# Fitting a Minibinder to an ArsR-Type Helix-Turn-Helix Domain

How do you grip a surface where a little exposed hydrocarbon lies among serines, backbone groups and charged side chains? A binder has to cover the greasy part while compensating the polar groups for the water they lose. That is the problem posed by our target, an HTH arsR-type domain-containing protein from Candidatus Uhrbacteria.

Here is the target: MLTEKELRENRKLFNGNDAHIVSMFKALNEINRYRILCILTKNPNLSVGDIAEILNISLSLASQHIKVLTQCRLLQKVRAGKKVMSQLEQDNPFVQAIVQVIQHAQKMT

And here is the starting 90-residue minibinder: FEEQYEALLALAAKYGVPQRFLDALEEVYQRALSSENGESKQARIAQKMQEFLNRVQEEEAKAAAKGEEFEFSEDEFENFLLDLFWILDQ

Predicted complex (target, then binder):
């Protein structure tokens, strides 16, 4: 039986950021969106067109996936002159952790 | 709408844009024709197409005035196509 103190200590594991964490997992629960993160781990800046070509999907579908990833702060836009690119949101600790998972997963094969 | 679309196809052919851009442009056309709010989206898309056509014409004229060849930007064309998809996705 857990004491009242033990119950309070366990409840400290929950925080207001939990909903955002779940939204990022939901965003990655799609093969193309996971692969976009994989691509951007190796290629720091890519356009929507570059990503569409690598994944062999339409420009429209790539754009939709990138919007989902950007809205939950897994990706961010970077502009260099006329070129608009996507990159990993490096300041996001979840992204930092996911990069480790991706790198580990690649070594498993 | 049709006038701007045809002018845009001519522009794309003139500069030899990649096939993925031609495919995207056709998708824009078909979705604009079949949209439930089609007339409103067609008007917004036509406006964006005309703005892009005008900007290219202006840049072509600037290059010609300097005796230079205009450098068509695929990056700007891609950005323009993405703006059109944004309108269609509303």
């Amino acid at each position: 039986m857990l004491t009242e103190k033990e119950l309070r200590e366990n409840r400290k594991l929950f925080n207001g950021n939990d909903a955002h964490i779940v939204s990022m997992f939901k965003a990655l629960n799609e093969i193309n969106r996971y692969r976009i993160l994989c691509i951007l781990t190796k290629n720091p800046n890519l356009s929507v067109g570059d990503i569409a070509e690598i994944l062999n999907i339409s420009l429209s579908l790539a754009s939709q996936h990138i919007k989902v990833l950007t809205q939950c702060r897994l990706l961010q836009k970077v502009r260099a002159g006329k070129k608009v690119m996507s990159q990993l949101e490096q300041d996001n600790p979840f992204v930092q952790a996911i990069v480790q998972v991706i790198q580990h997963a690649q070594k498993m094969t | 709408f049709e006038e701007q679309y045809e002018a845009l196809l001519a522009l794309a052919a003139k500069y030899g844009v990649p096939q993925r851009f031609l495919d995207a442009l056709e998708e824009v056309y078909q979705r604009a024709l079949s949209s439930e709010n089609g007339e409103s989206k067609q008007a917004r898309i036509a406006q964006k197409m005309q703005e892009f056509l005008n900007r290219v014409q202006e840049e072509e004229a600037k290059a010609a005035a300097k005796g230079e060849e205009f450098e068509f930007s695929e990056d700007e064309f891609e950005n323009f196509l993405l703006d059109l998809f944004w309108i269609l996705d509303q």

Every structure and binding outcome you will meet comes from prediction rather than measurement.

The binder approaches with its second and fourth helices. Its Ala24, Leu81 and Leu82 gather around target Leu59, while its Arg20, Glu76 and Asp89 form salt bridges with target Glu53, Lys82 and Lys67, respectively. This design is our first lead, and each mutant is built on the current lead.

## 1. E27R/E78D/N79S

Modeling suggests that, with E27R/E78D/N79S, the binder loses much of its affinity. In the lead, binder Glu27 on helix 2 hydrogen-bonds to target Ser60, while Glu78 and Asn79 on helix 4 bond to the backbone of target Gly49 and Lys82. The mutant cannot be placed reliably. Its shorter side chains may fail to reach that backbone, though the charge reversal could also be responsible.

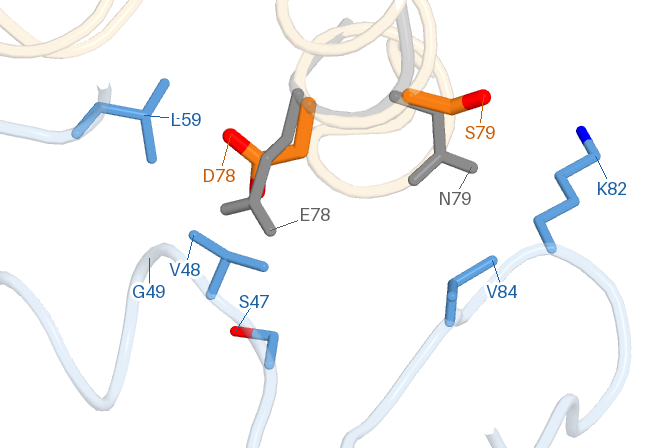
E78D and N79S overlaid on the lead's pose near target Gly49 and Lys82, with old side chains gray, new ones orange and target residues blue. Each close-up shows one of several predicted models, with close polar atoms joined by dashes; the text goes by what most predictions agree on, which may be fewer bonds.

## 2. E78S/L82M/F85A

E78S/L82M/F85A is predicted to render the binder far less potent at binding. All three sit on helix 4, where Leu82 nestles against target Val48 and Leu59, and Phe85 covers target Ser60. No dependable complex emerges. Trimming binder Glu78 and Phe85 plausibly costs both hydrogen bonding and buried surface.

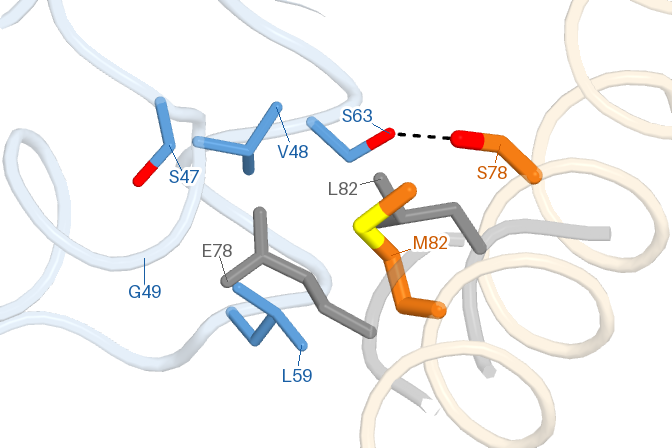
L82M and E78S beside target Val48, Gly49 and Leu59.

## 3. R20Y/E27Q/E78S

In the R20Y/E27Q/E78S mutant, predicted recognition of the target is far poorer than in the current lead. Tyrosine cannot reproduce the salt bridge from binder Arg20 to target Glu53, glutamine neutralizes the partner of target Ser60, and binder Glu78 is shortened again. With the binding geometry uncertain, we cannot apportion blame.

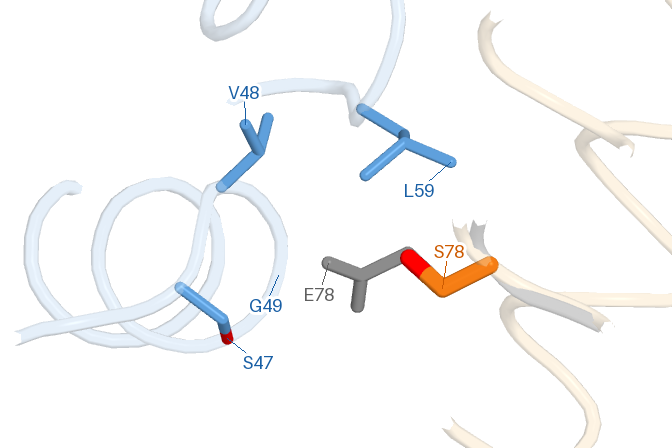
E78S superimposed on the lead's pose, with target Ser47, Val48, Gly49 and Leu59.

## 4. R20K/E78D/L81R

Modeling suggests that R20K/E78D/L81R costs the binder a great deal of affinity. The first two mutations preserve charge but alter reach, and the third puts a charge where binder Leu81 meets target Leu59. Either kind of change could disturb the fit, but there is no trustworthy arrangement to inspect.

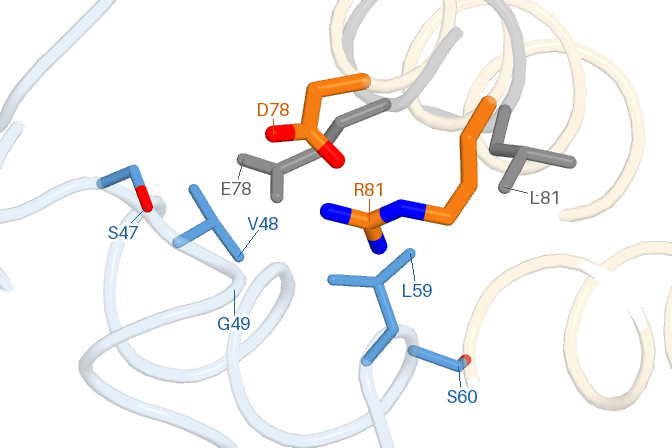
E78D and L81R laid over the lead's pose near target Gly49, Leu59 and Ser60.

## 5. R20T/L82R

R20T/L82R is expected to make binding much weaker. Binder Glu78 is intact this time, yet the docking is still unresolved. Threonine gives up the charge facing target Glu53, and arginine replaces a leucine lying against target Val48 and Leu59. Burying a charge there is probably expensive.

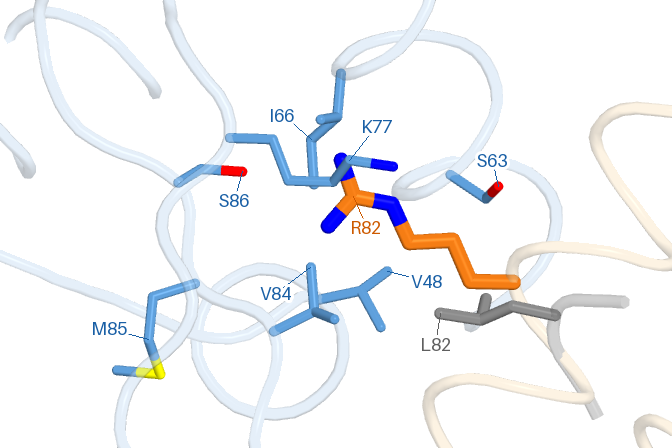
L82R among target Val48, Ser63, Ile66 and Val84.

## 6. E58A/A64E

With E58A/A64E, computed recognition is about equal to that of the current lead. Both positions lie on binder helix 3 and make no lasting contact with the target before or after. The starting design remains our lead.

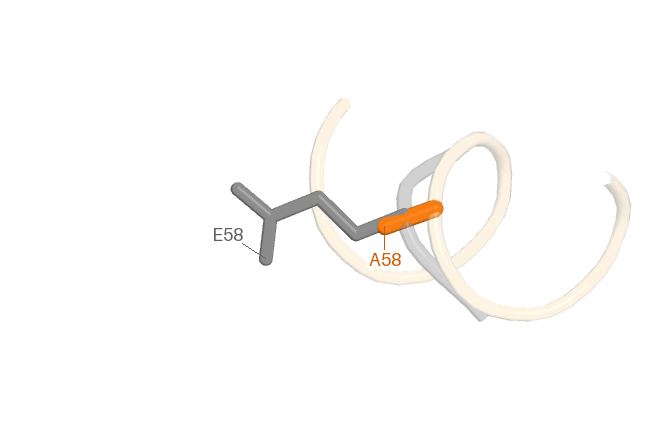
E58A, with no target residue near enough to draw.

## 7. D75Q/L81I

Modeling suggests that, upon D75Q/L81I, affinity falls sharply. On binder helix 4, Asp75 rests against target Lys82 and Lys83, whereas glutamine keeps only Lys83. Binder Ile81 still meets target Leu59. Losing a negative charge beside the lysines may hurt, as may putting a beta-branched residue in a helix.

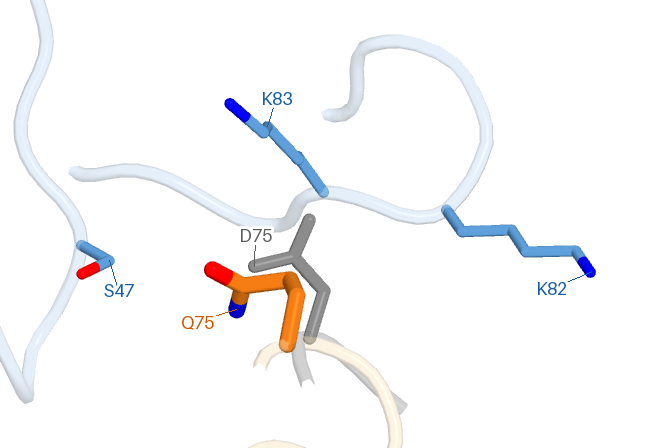
D75Q with target Ser47, Lys82 and Lys83.

## 8. D75Y/W86D

D75Y/W86D is predicted to render the binder more potent at binding. On helix 4, Tyr75 keeps contact with target Lys82 and Lys83. Binder Trp86 only grazes target Lys67, but aspartate forms a salt bridge with it, and binder Glu78 gains a hydrogen bond to target Ser47.

An aromatic ring suits the hydrocarbon stems of lysines, and a carboxylate suits their tips, so either mutation could help. Notice that position 75 can do without its charge here. We carry both forward.

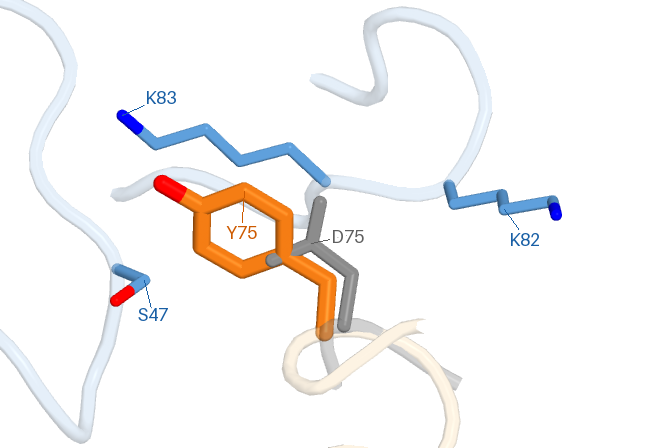
D75Y with target Ser47, Lys82 and Lys83.

## 9. R20V/S35A

In the R20V/S35A mutant, predicted recognition improves over the current lead. Binder Val20 leans on target Glu53 in place of the salt bridge, and neighboring binder Phe21 now reaches target Leu59. Binder loop position 35 stays off the interface.

Meanwhile, binder Arg31 loses a hydrogen bond to target Ser60, and binder Asp89 its salt bridge to target Lys67. Exposed polar pairs compete with water, so the added packing may outweigh them. This becomes the lead.

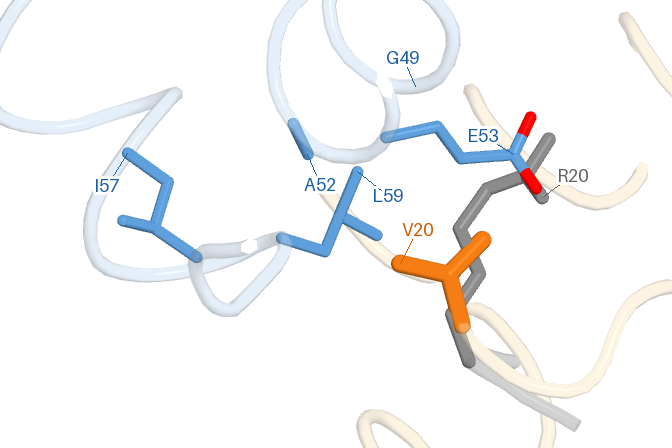
R20V near target Ala52, Glu53 and Leu59.

## 10. L22I/K62A/F85L

Modeling suggests that the binder roughly retains its affinity with L22I/K62A/F85L. Positions 22 and 62, on helices 2 and 3, have no persistent target partner. Binder Leu85 keeps target Ser60 and adds Leu59, which binder Val20 now touches too. The extra contacts bring no evident benefit, and the lead stands.

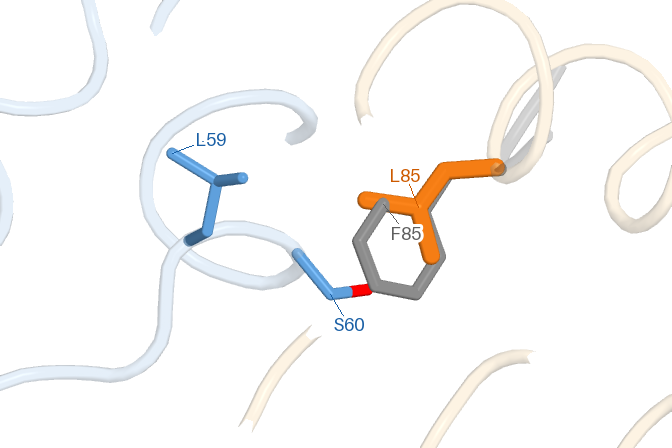
F85L beside target Leu59 and Ser60.

## 11. A24G/V28I

A24G/V28I leaves predicted binding potency about where it is. On binder helix 2, glycine surrenders alanine's contact with target Leu59, while position 28 makes no stable contact either way. That methyl group seems dispensable here. Neither mutation is kept.

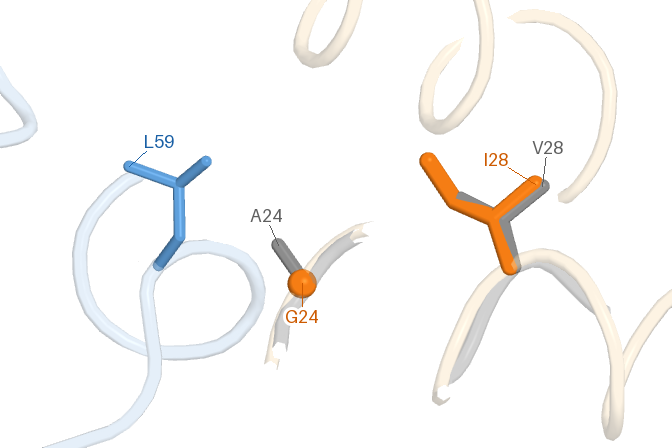
A24G and V28I with target Leu59.

## 12. V17A/S73N

For V17A/S73N, modeled recognition roughly matches the current lead. Both are binder loop positions. Residue 17 stays uninvolved, while Asn73 settles against target Lys82, which serine only skims. Such a peripheral contact may be worth little, and we leave both behind.

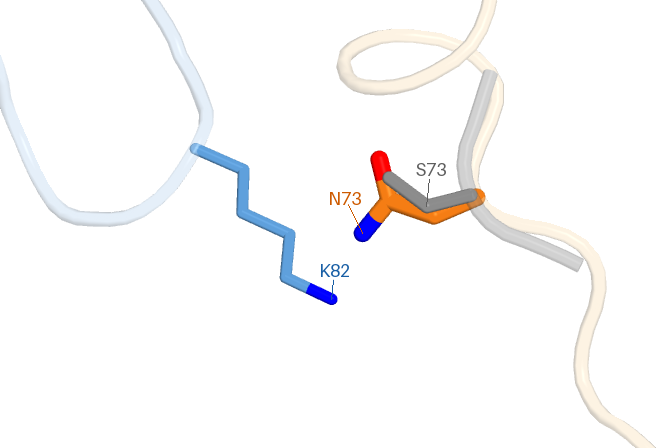
S73N next to target Lys82.

## 13. Y75Q/N79M/D89Q

Modeling suggests a large loss of affinity upon Y75Q/N79M/D89Q, all on helix 4. Glutamine at binder position 75 again holds target Lys83 but lets go of Lys82. Binder Met79 touches target Val84, but lacks the amide that bonds to the target's Lys82 backbone. Binder position 89 is marginal before and after. A loosened hold around target Lys82 is a reasonable explanation, and the lead is unchanged.

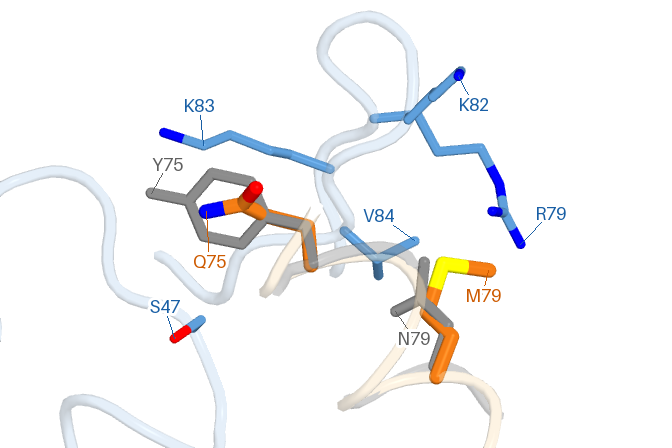
Y75Q and N79M near target Lys82, Lys83 and Val84.

## 14. G16R/F21L/F85L

G16R/F21L/F85L is computed to make the binder more potent at binding. Its Leu21 maintains contact with target Leu59, its Leu85 spans target Leu59 and Ser60, and its loop residue Arg16 finds no regular partner. Binder Tyr75 gains target Ser47, and binder Glu78 comes against target Leu59 as binder Leu81 loses that contact.

Leucines may fit this patch more snugly than phenylalanines. But recall that F85L was also part of a neutral mutant, so we cannot credit it alone. All three enter the lead.

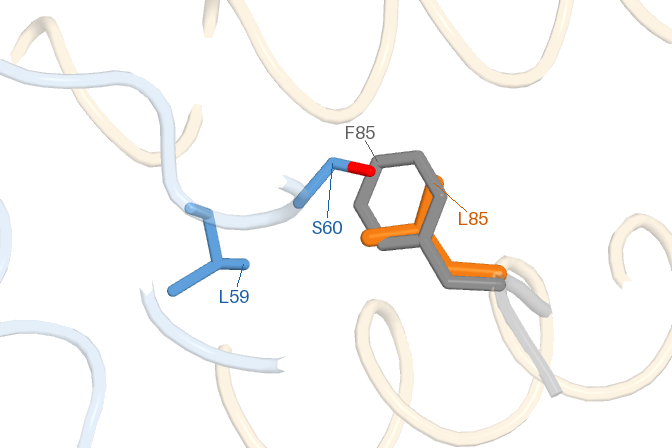
F85L with target Leu59 and Ser60.

## 15. P18K/A65S/E76A

In the P18K/A65S/E76A mutant, expected recognition is about level with the current lead. Binder loop residue 18 goes from brushing target Glu53 to forming a salt bridge with it, while Ala76 on helix 4 forfeits the bridge to target Lys82. Position 65 on helix 3 stays uninvolved. The changes may cancel, or both bridges may matter little. We keep the lead.

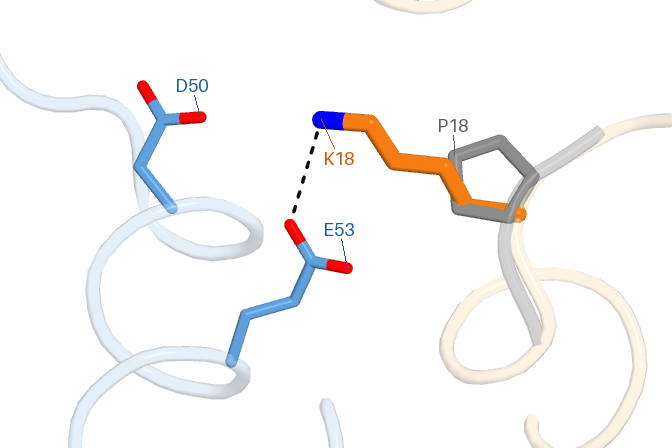
P18K near target Asp50 and Glu53.

## 16. E78R/L85I

Modeling suggests that affinity drops steeply with E78R/L85I. In the lead, binder Glu78 hydrogen-bonds to target Ser47 and the backbone of Val48 and Gly49. This is the start of a target helix, where exposed NH groups welcome a carboxylate and would suit arginine poorly. Binder Ile85 could also upset packing at target Leu59, but the mutant's placement is too uncertain to tell. It is set aside.

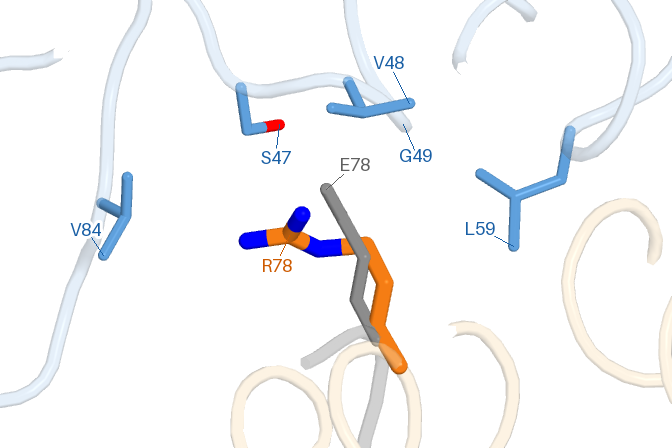
E78R facing target Ser47, Val48 and Gly49.

## 17. E78L/L82K

E78L/L82K is predicted to render the binder far less potent at binding, and no convincing complex forms. Leucine at binder position 78 cannot accept glutamate's hydrogen bonds, and lysine at binder position 82 brings charge to target Val48 and Leu59. Both look chemically mismatched, and neither is kept.

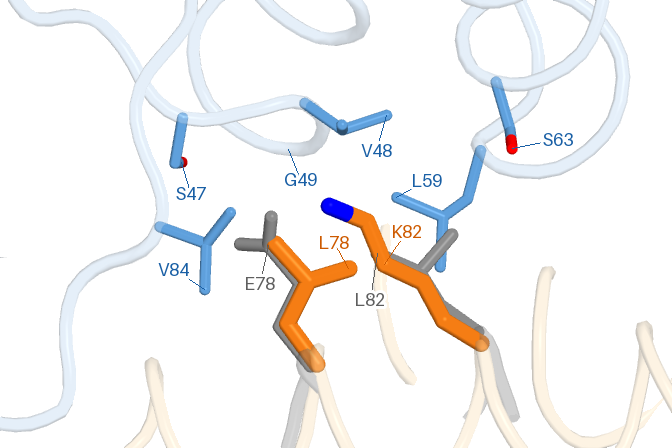
E78L and L82K overlaid on the lead's pose near target Ser47, Val48, Gly49 and Leu59.

## What this target wants

The best design overall is mutant 14, carrying G16R/R20V/F21L/S35A/D75Y/F85L/W86D. It is predicted to bind far better than the start, with a confidently modeled interface.

Its sequence is: FEEQYEALLALAAKYRVPQVLLDALEEVYQRALSAENGESKQARIAQKMQEFLNRVQEEEAKAAAKGEEFEFSEYEFENFLLDLLDILDQ

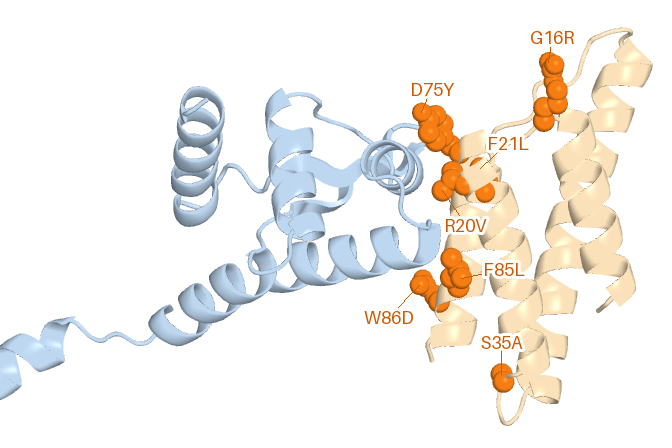
The whole final complex, with the target pale blue, the binder pale orange and side chains that differ from the start as orange spheres.

The predictions favor glutamate at binder position 78, capping the target helix at Ser47 to Gly49, and leucine at 82, against target Val48 and Leu59. Every mutant altering either fares far worse, although neither is ever changed alone. Around target Leu59, they favor aliphatic side chains such as binder Val20, Leu21 and Leu85.

At the rim, the favored binder lays Tyr75 along target Lys82 and Lys83, bonds Asn79 to the target's Lys82 backbone, pairs Asp86 with target Lys67, and retains Glu27 for target Ser60. The same predictions, always from combined mutations, advise against shortening or removing the binder's carboxylate at 78, placing positive charge at 81 or 82, or using glutamine at 75.